Engineer: The target is DSBA oxidoreductase from Streptomyces, with this sequence: MNDSSTAPHAERPVLDVWCELQCPDCRSALGDLRALRERYGDRLELRLRHFPLDKHRHAFAAAQAAEEALEQGRGWPYVEAVLGRVDELGREGEPFLVEVARELGLDAEEFDTALVDGRHILAVDADQAEGKAIGVTGTPTYMIGGRRLDGGKSQEGLRARIEEIADGLLAGG

The starting minibinder is: MSAEEKVEEAFLKEFRKIMRELKKEFRELVDKFGLSFEFEREFERALHELQEELLAIIREYFRRRRQ

Computed backbone of the complex, before any changes:
Amino acid sequence: MNDSSTAPHAERPVLDVWCELQCPDCRSALGDLRALRERYGDRLELRLRHFPLDKHRHAFAAAQAAEEALEQGRGWPYVEAVLGRVDELGREGEPFLVEVARELGLDAEEFDTALVDGRHILAVDADQAEGKAIGVTGTPTYMIGGRRLDGGKSQEGLRARIEEIADGLLAGG
Amino acid sequence: MSAEEKVEEAFLKEFRKIMRELKKEFRELVDKFGLSFEFEREFERALHELQEELLAIIREYFRRRRQ
């Protein structure tokens, strides 16, 4: 469960990003996500939310892999590595996911066990259900300050809009 | 690690190989019959439920054996 809210006005802003690791548009969003992390640091929490698209065979396993990487302390580096090599994921599937974990120095044997056991299925399903409930139909989709921003059709100007909302929340709060 | 813990670990690794192969075989059926990835995911969810039950049995057996 990925809920960090305890009080509305005492908490730093959260940018939820519904994403999936076989999505080319999510790959294209990496530069903006990296820039947002660099600009805001700890003042803005970037939170990965899983939304494996039905048409991408390995997206469900890749989402589980990202959850395991997050549990091992390397969530975003793992997501960036897999998205940067999305064609390899498409060809190789789960063995590729385990190999990326090994390359990043994660516990690859525990990683493989997590995938075989389906350890993170419920967490992935919960994120996807929440995305559907707020109207997510594609990836990436962003939520910040109660505003949903759809990145799957066009990402032009999207970072600037996210920054405007984030700056407003930080100034008011 | 005790000798019994090493046997349990090795058995669990073989058990997981069986589960991995079952997933692979089902995926091949999905391809052969042109079925959806959503259906494949439903199977994977059901397999996870089965695996949880089987792992509990396996772990309990080895726990008793260490008595």

Analyst: All structures and effects here come from a prediction model, and real binding may differ.

Engineer: With the starting design as the template, what does E40→L do in the binder's second helix?

Analyst: That candidate is predicted to bind much more weakly. E40 forms a salt bridge with R57 in a target loop, whereas leucine finds no lasting partner. The binder's R27 and R41 also lose hydrogen bonds to the backbone of target R57 and H56, respectively. The acid may help settle the binder against this whole loop.

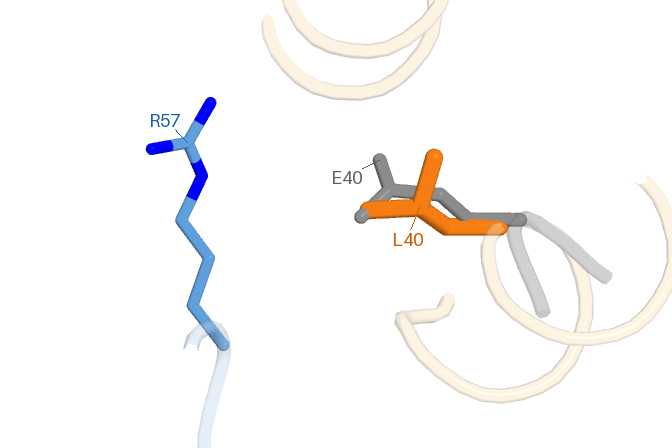
Binder mutation E40→L beside target R57, with the old side chain gray, the new one orange and the target's residues blue. Here and below, any dashes link polar atoms that lie close in one sampled model; the discussion ignores those that don't recur across predictions.

Engineer: What about F37→N, one turn back along that helix?

Analyst: Predicted binding is about the same, so the template stays. The phenylalanine lies against target K55, H56 and R57. Asparagine still touches R57 and adds a hydrogen bond to the backbone of target D54. That may offset losses elsewhere, as binder R27 and E40 both give up their bonds to R57. It also suggests that the E40 salt bridge alone doesn't explain the leucine result.

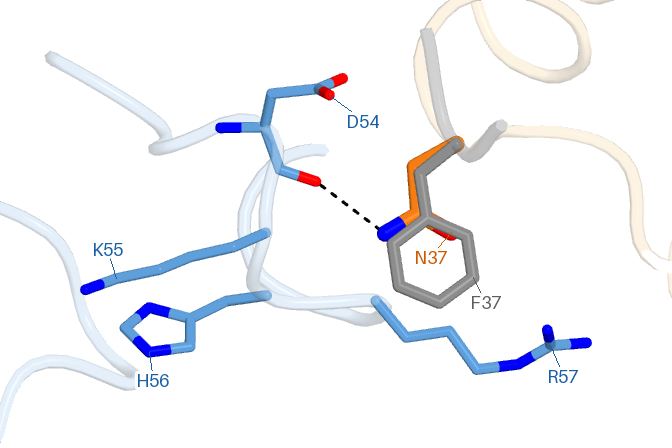
Binder mutation F37→N with target D54, K55, H56 and R57.

Engineer: How does K23→M fare in the first helix?

Analyst: It is predicted to bind far worse. Lysine pairs with the target's E94, while methionine, similarly long but uncharged, makes no persistent contact. Binder R16 trades its salt bridge with target D117 for a hydrogen bond to T113, and binder F37 leaves K55 and H56. New contacts from the binder's E44 and H48 don't compensate, so the positive charge probably matters.

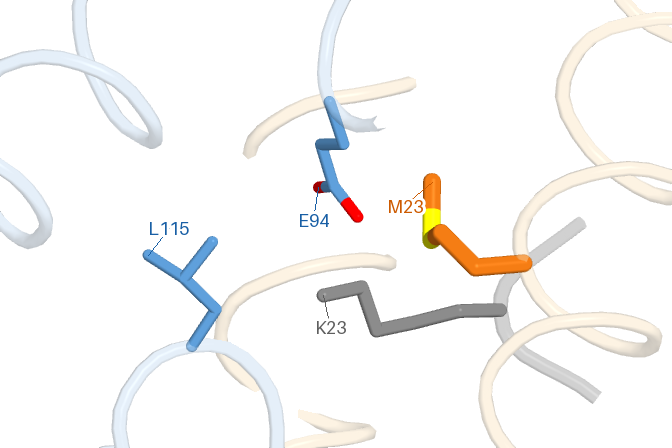
Binder mutation K23→M with target E94 and L115.

Engineer: And K13→I, earlier in the same helix?

Analyst: The model predicts little change in binding. The lysine only grazes target E109, and isoleucine has no regular contact with the target. A charge at the rim of the interface seems to contribute little.

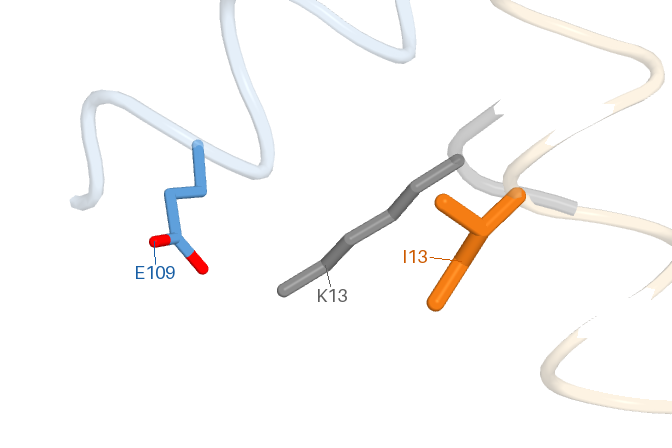
Binder mutation K13→I near target E109.

Engineer: What happens with E38→M in the second helix?

Analyst: This candidate is expected to bind about as well as the template. E38 rests against target D54, putting acid next to acid. Methionine keeps the contact without the repulsion, and binder E44 gains contact with target F60, but binder R41 loses its salt bridge to D54. These changes may cancel out.

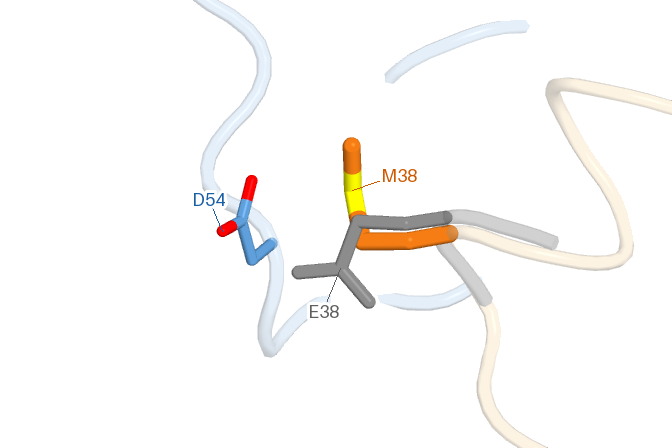
Binder mutation E38→M beside target D54.

Engineer: Suppose the first helix gets V30→Y.

Analyst: Much weaker binding is predicted. Valine just brushes the target's R57, and with tyrosine the model can't place the binder reliably. The large ring might crowd that loop or disturb the binder's own packing, but there are no dependable contacts to decide between those ideas.

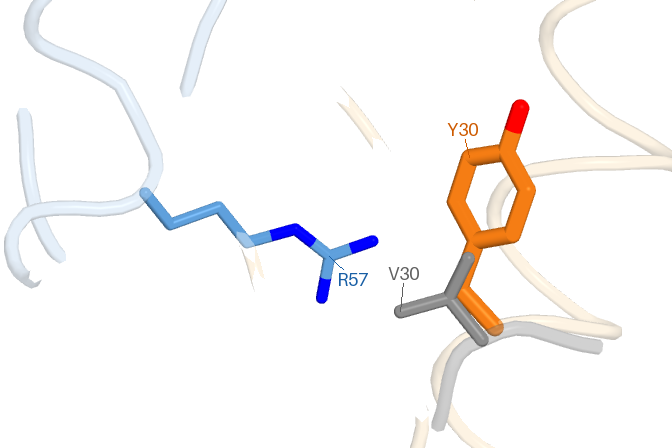
Binder mutation V30→Y near target R57.

Engineer: Back at binder position 38, what does E38→L give?

Analyst: No real difference in predicted binding. Leucine behaves like methionine: it leans on target D54, binder E44 reaches target F60, and the salt bridge from binder R41 to D54 goes. Branching the hydrophobic side chain offers no apparent advantage.

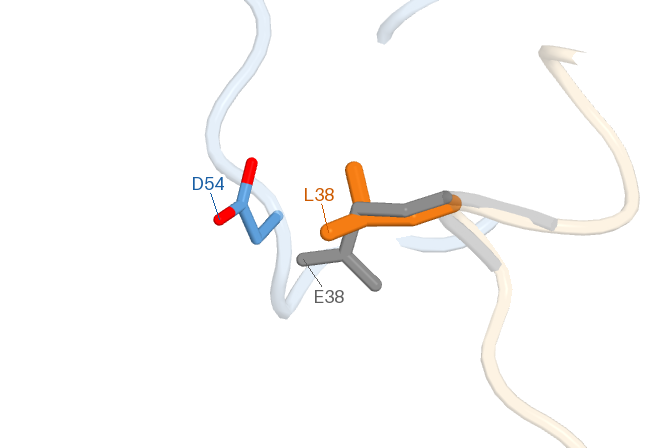
Binder mutation E38→L beside target D54.

Engineer: What is the effect of R20→V in the first helix?

Analyst: The binder is predicted to bind much more weakly. R20 reaches D112 on a target helix and forms a salt bridge. With valine, the modelled complex has no trustworthy arrangement. Valine lacks both the length and the charge for that pairing, and it is less favorable in a helix, so any of these could contribute.

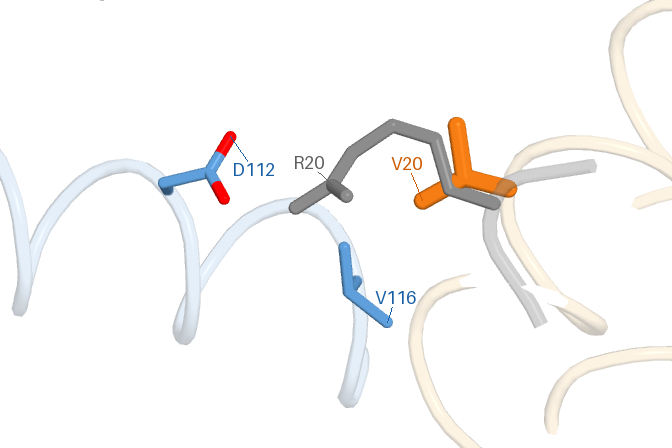
Binder mutation R20→V with target D112 and V116.

Engineer: How about E40→P?

Analyst: Far worse, according to the prediction. Proline removes the acid that pairs with target R57, and the binder's position becomes uncertain. Since proline has no backbone amide hydrogen to donate, it may also distort the second helix right where it meets the target loop.

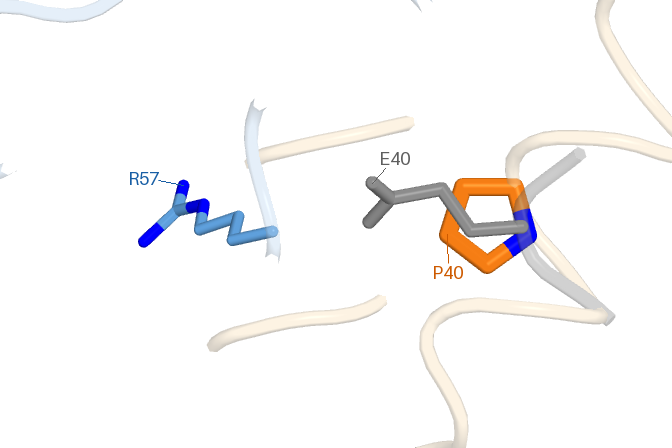
Binder mutation E40→P near target R57.

Engineer: What does reversing a charge in the first helix with D31→K do?

Analyst: That one is predicted to bind worse. The aspartate makes a salt bridge with target R57. Lysine still lies against that arginine but can't pair with it, and binder R27 loses its hydrogen bond to the R57 backbone. The likely lesson is that R57 prefers acidic neighbors.

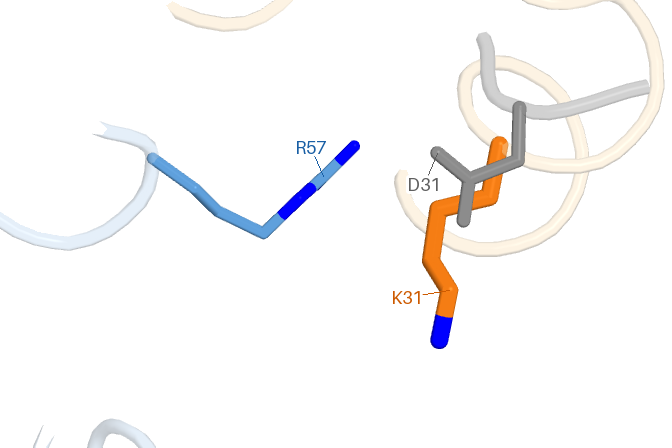
Binder mutation D31→K beside target R57.

Engineer: And R16→L, also in the first helix?

Analyst: Predicted binding is weaker. Arginine lies along target T113 and V116 and forms a salt bridge with D117. Leucine touches V116 and D117 but offers no charge. The second helix adjusts too: binder F37 loses target K55 and H56, while binder R41 exchanges a hydrogen bond to the L53 backbone for one to Q128. The effect appears to spread well beyond the mutated residue.

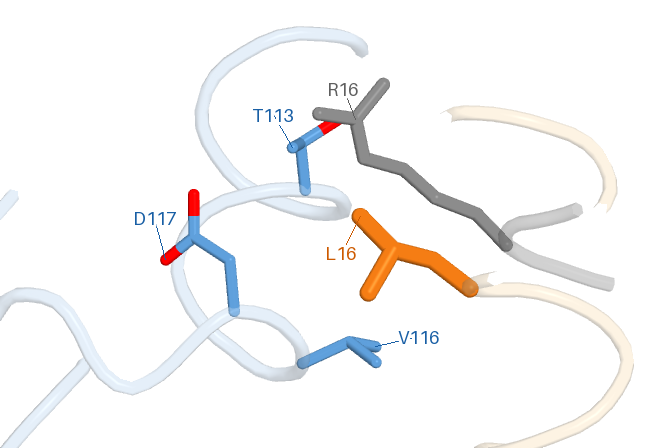
Binder mutation R16→L with target T113, V116 and D117.

Engineer: What if it is R16→M instead?

Analyst: Then the candidate is predicted to bind far more weakly than the template. The arginine's contacts with target T113, V116 and D117 give way to a complex too uncertain to interpret. Both hydrophobic replacements suggest a preference for a long, charged side chain, though the contacts don't explain why methionine fares worse than leucine.

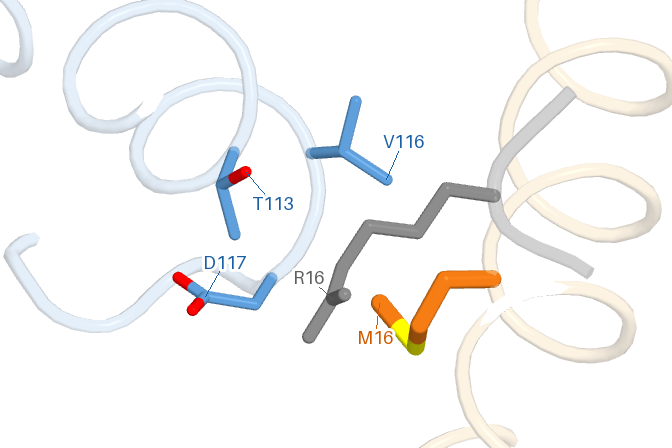
Binder mutation R16→M with target T113, V116 and D117.

Engineer: How does the charge reversal R27→E turn out in the first helix?

Analyst: It is predicted to bind better, and it becomes the template. The contacts don't readily explain this. Glutamate keeps a backbone hydrogen bond with target R57, but the salt bridge with target E94 turns into an encounter between negative charges. Binder R16 also loses V116 and D117, while binder E44 gains contact with target F60. One possibility is that removing a positive charge near R57 outweighs those costs.

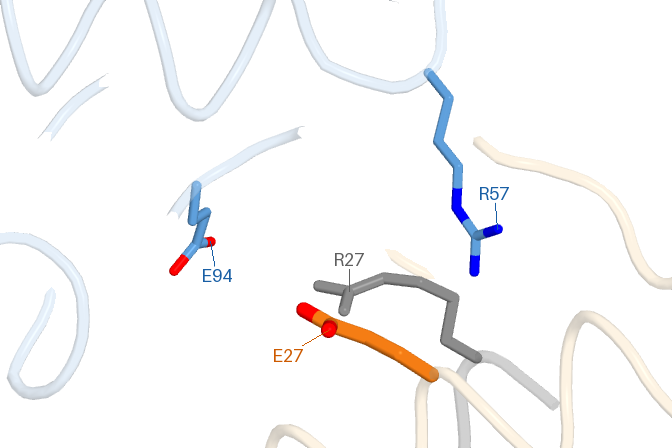
Binder mutation R27→E with target R57 and E94.

Engineer: On that template, what does E40→W do?

Analyst: The prediction is that it binds more weakly. Tryptophan only skims target R57, where glutamate makes a salt bridge. Binder E27 switches from a backbone hydrogen bond to a salt bridge with R57, and binder K23 gains a hydrogen bond to the backbone of target L115, but that isn't enough. Leucine, proline and tryptophan all fall short, which points to a preference for the acid here.

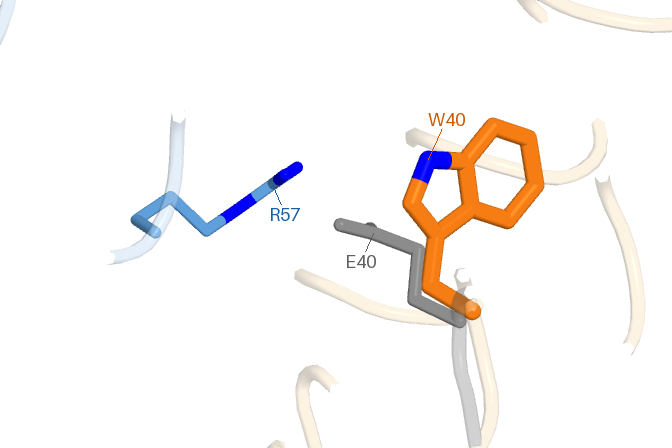
Binder mutation E40→W near target R57.

Engineer: What about its neighbor, with R41→Q?

Analyst: This candidate is predicted to bind much worse. R41 hydrogen bonds to the backbone of target L53 and H56, pairs with D54 and rests against F60. Glutamine keeps only the F60 contact. Binder F37 and H48 lose contacts as well, although R16 regains target D117. Arginine's reach and its several hydrogen bond donors probably suit the loop's backbone carbonyls in a way the shorter amide can't match.

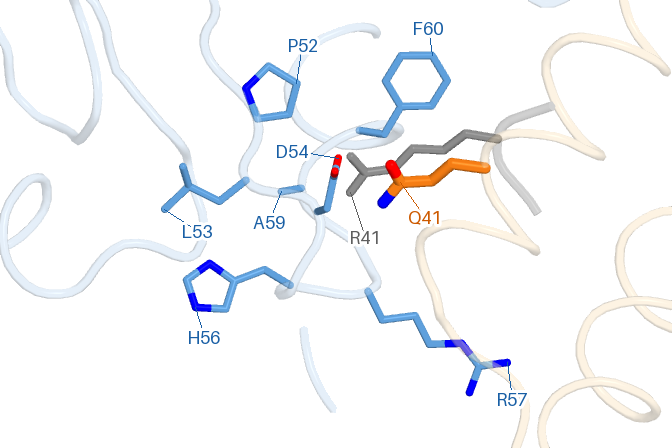
Binder mutation R41→Q with target P52, L53, D54, H56, R57, A59 and F60.

Engineer: Further along the second helix, what comes of E44→D?

Analyst: Tighter binding is predicted, so the template now carries it together with R27→E. Glutamate sits against target F60 and I121, with its charge close to target E94. The shorter aspartate makes only glancing contact with F60 and I121, and binder R20 gains a salt bridge with E94. Drawing the acid back plausibly eases repulsion and frees E94 to pair with the arginine.

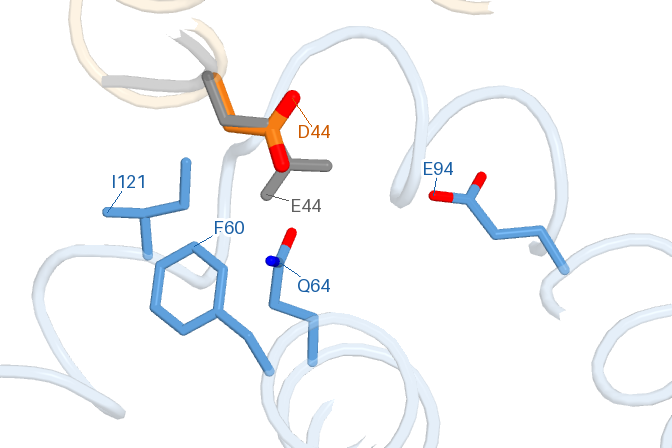
Binder mutation E44→D with target F60, Q64, E94 and I121.

Engineer: How does F37→N behave in this background?

Analyst: It again leaves predicted binding roughly unchanged, and the template keeps phenylalanine. Asparagine gives up the ring's contacts with target K55 and H56, stays against R57 and hydrogen bonds to the D54 backbone. This loop seems to accept either aromatic packing or a small polar partner.

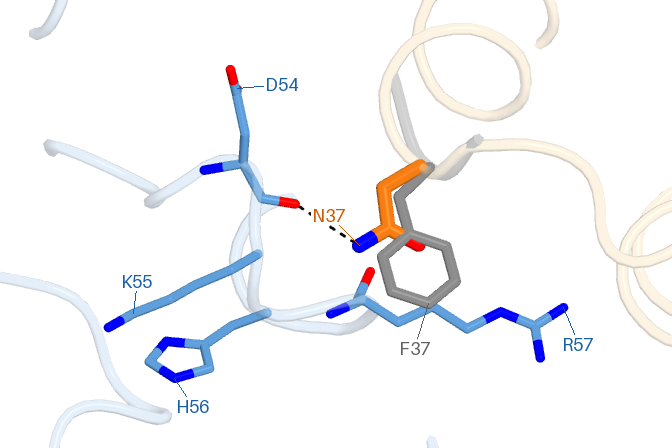
Binder mutation F37→N with target D54, K55, H56 and R57.

Engineer: And R45→I in the second helix?

Analyst: The model expects it to bind far more weakly. Arginine both touches target F60 and forms a salt bridge with D125, while isoleucine manages only the F60 contact. Binder H48 gains contact with target I121, and binder F37 loses H56. Hydrophobic contact with F60 apparently can't substitute for reaching the acid.

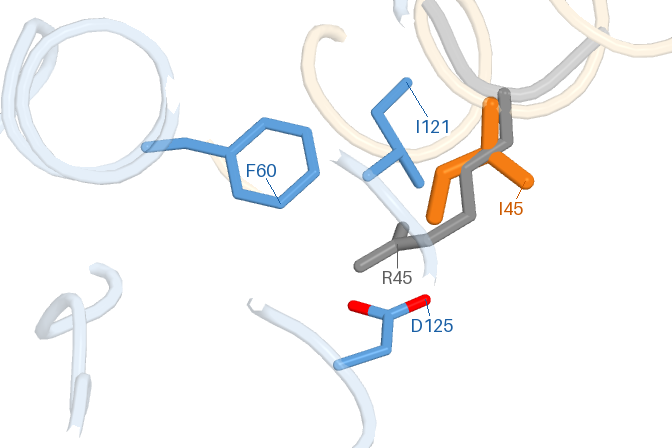
Binder mutation R45→I with target F60, I121 and D125.

Engineer: What does E38→Q do to the binder?

Analyst: Predicted binding hardly moves, and the mutation isn't kept. Glutamine lies against target D54 without glutamate's negative charge. As with methionine and leucine, removing that charge brings no clear gain, so the repulsion is probably mild.

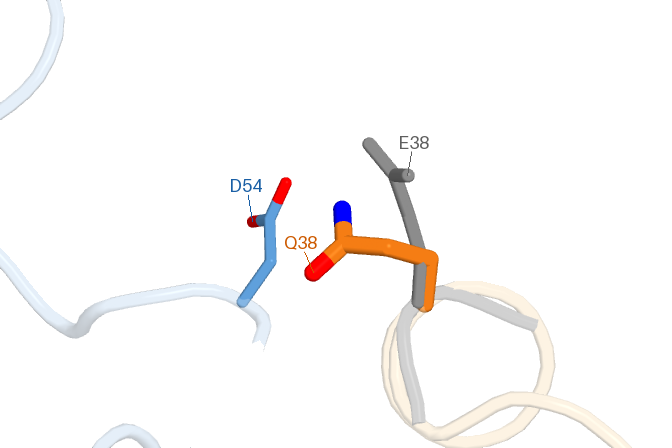
Binder mutation E38→Q beside target D54.

Engineer: Which design is best overall?

Analyst: The template carrying R27→E and E44→D, which is predicted to bind much more tightly than the starting design, with a confidently modelled interface. Its sequence is: MSAEEKVEEAFLKEFRKIMRELKKEFEELVDKFGLSFEFEREFDRALHELQEELLAIIREYFRRRRQ

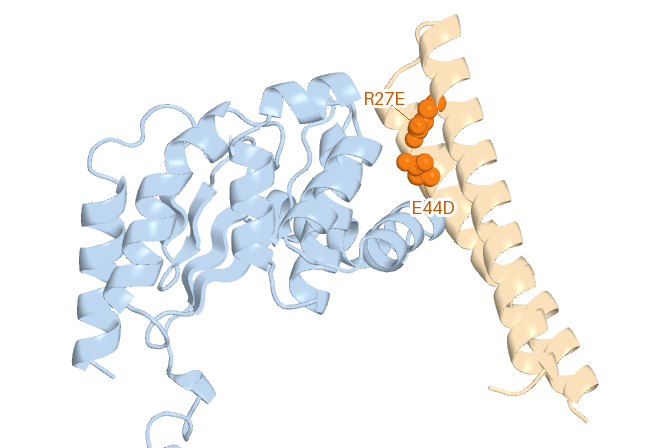
The whole final complex, with the target pale blue, the binder pale orange and the side chains that differ from the start as orange spheres.

Engineer: So what does this target want from a binder?

Analyst: The predictions favor charges matched to each part of its surface. On the binder's first helix, that means long, positive side chains: R20 pairs with target E94 and D112, and K23 with E94. Arginine is also preferred at binder position 16, although in the final complex it only lies against target T113.

Around the target's R57, the predictions favor acids. Binder D31 and E40 form salt bridges with it, and E27 does better than arginine despite sitting near target E94. At binder position 44, the shorter aspartate is preferred to glutamate.

On the second helix, arginines are favored at 41, which bonds to the backbone of target P52, L53 and H56 and pairs with D54, and at 45, which pairs with target D125. Both also touch F60. Binder H48 and Q51 hydrogen bond to the target backbone from V116 to G118, but no candidate tests their importance.

Binder positions 13, 37 and 38 tolerate the replacements tried. The predictions argue against hydrophobic residues at 16, 20, 23, 40 and 45, and against glutamine at 41, lysine at 31, a bulky ring at 30 or proline at 40.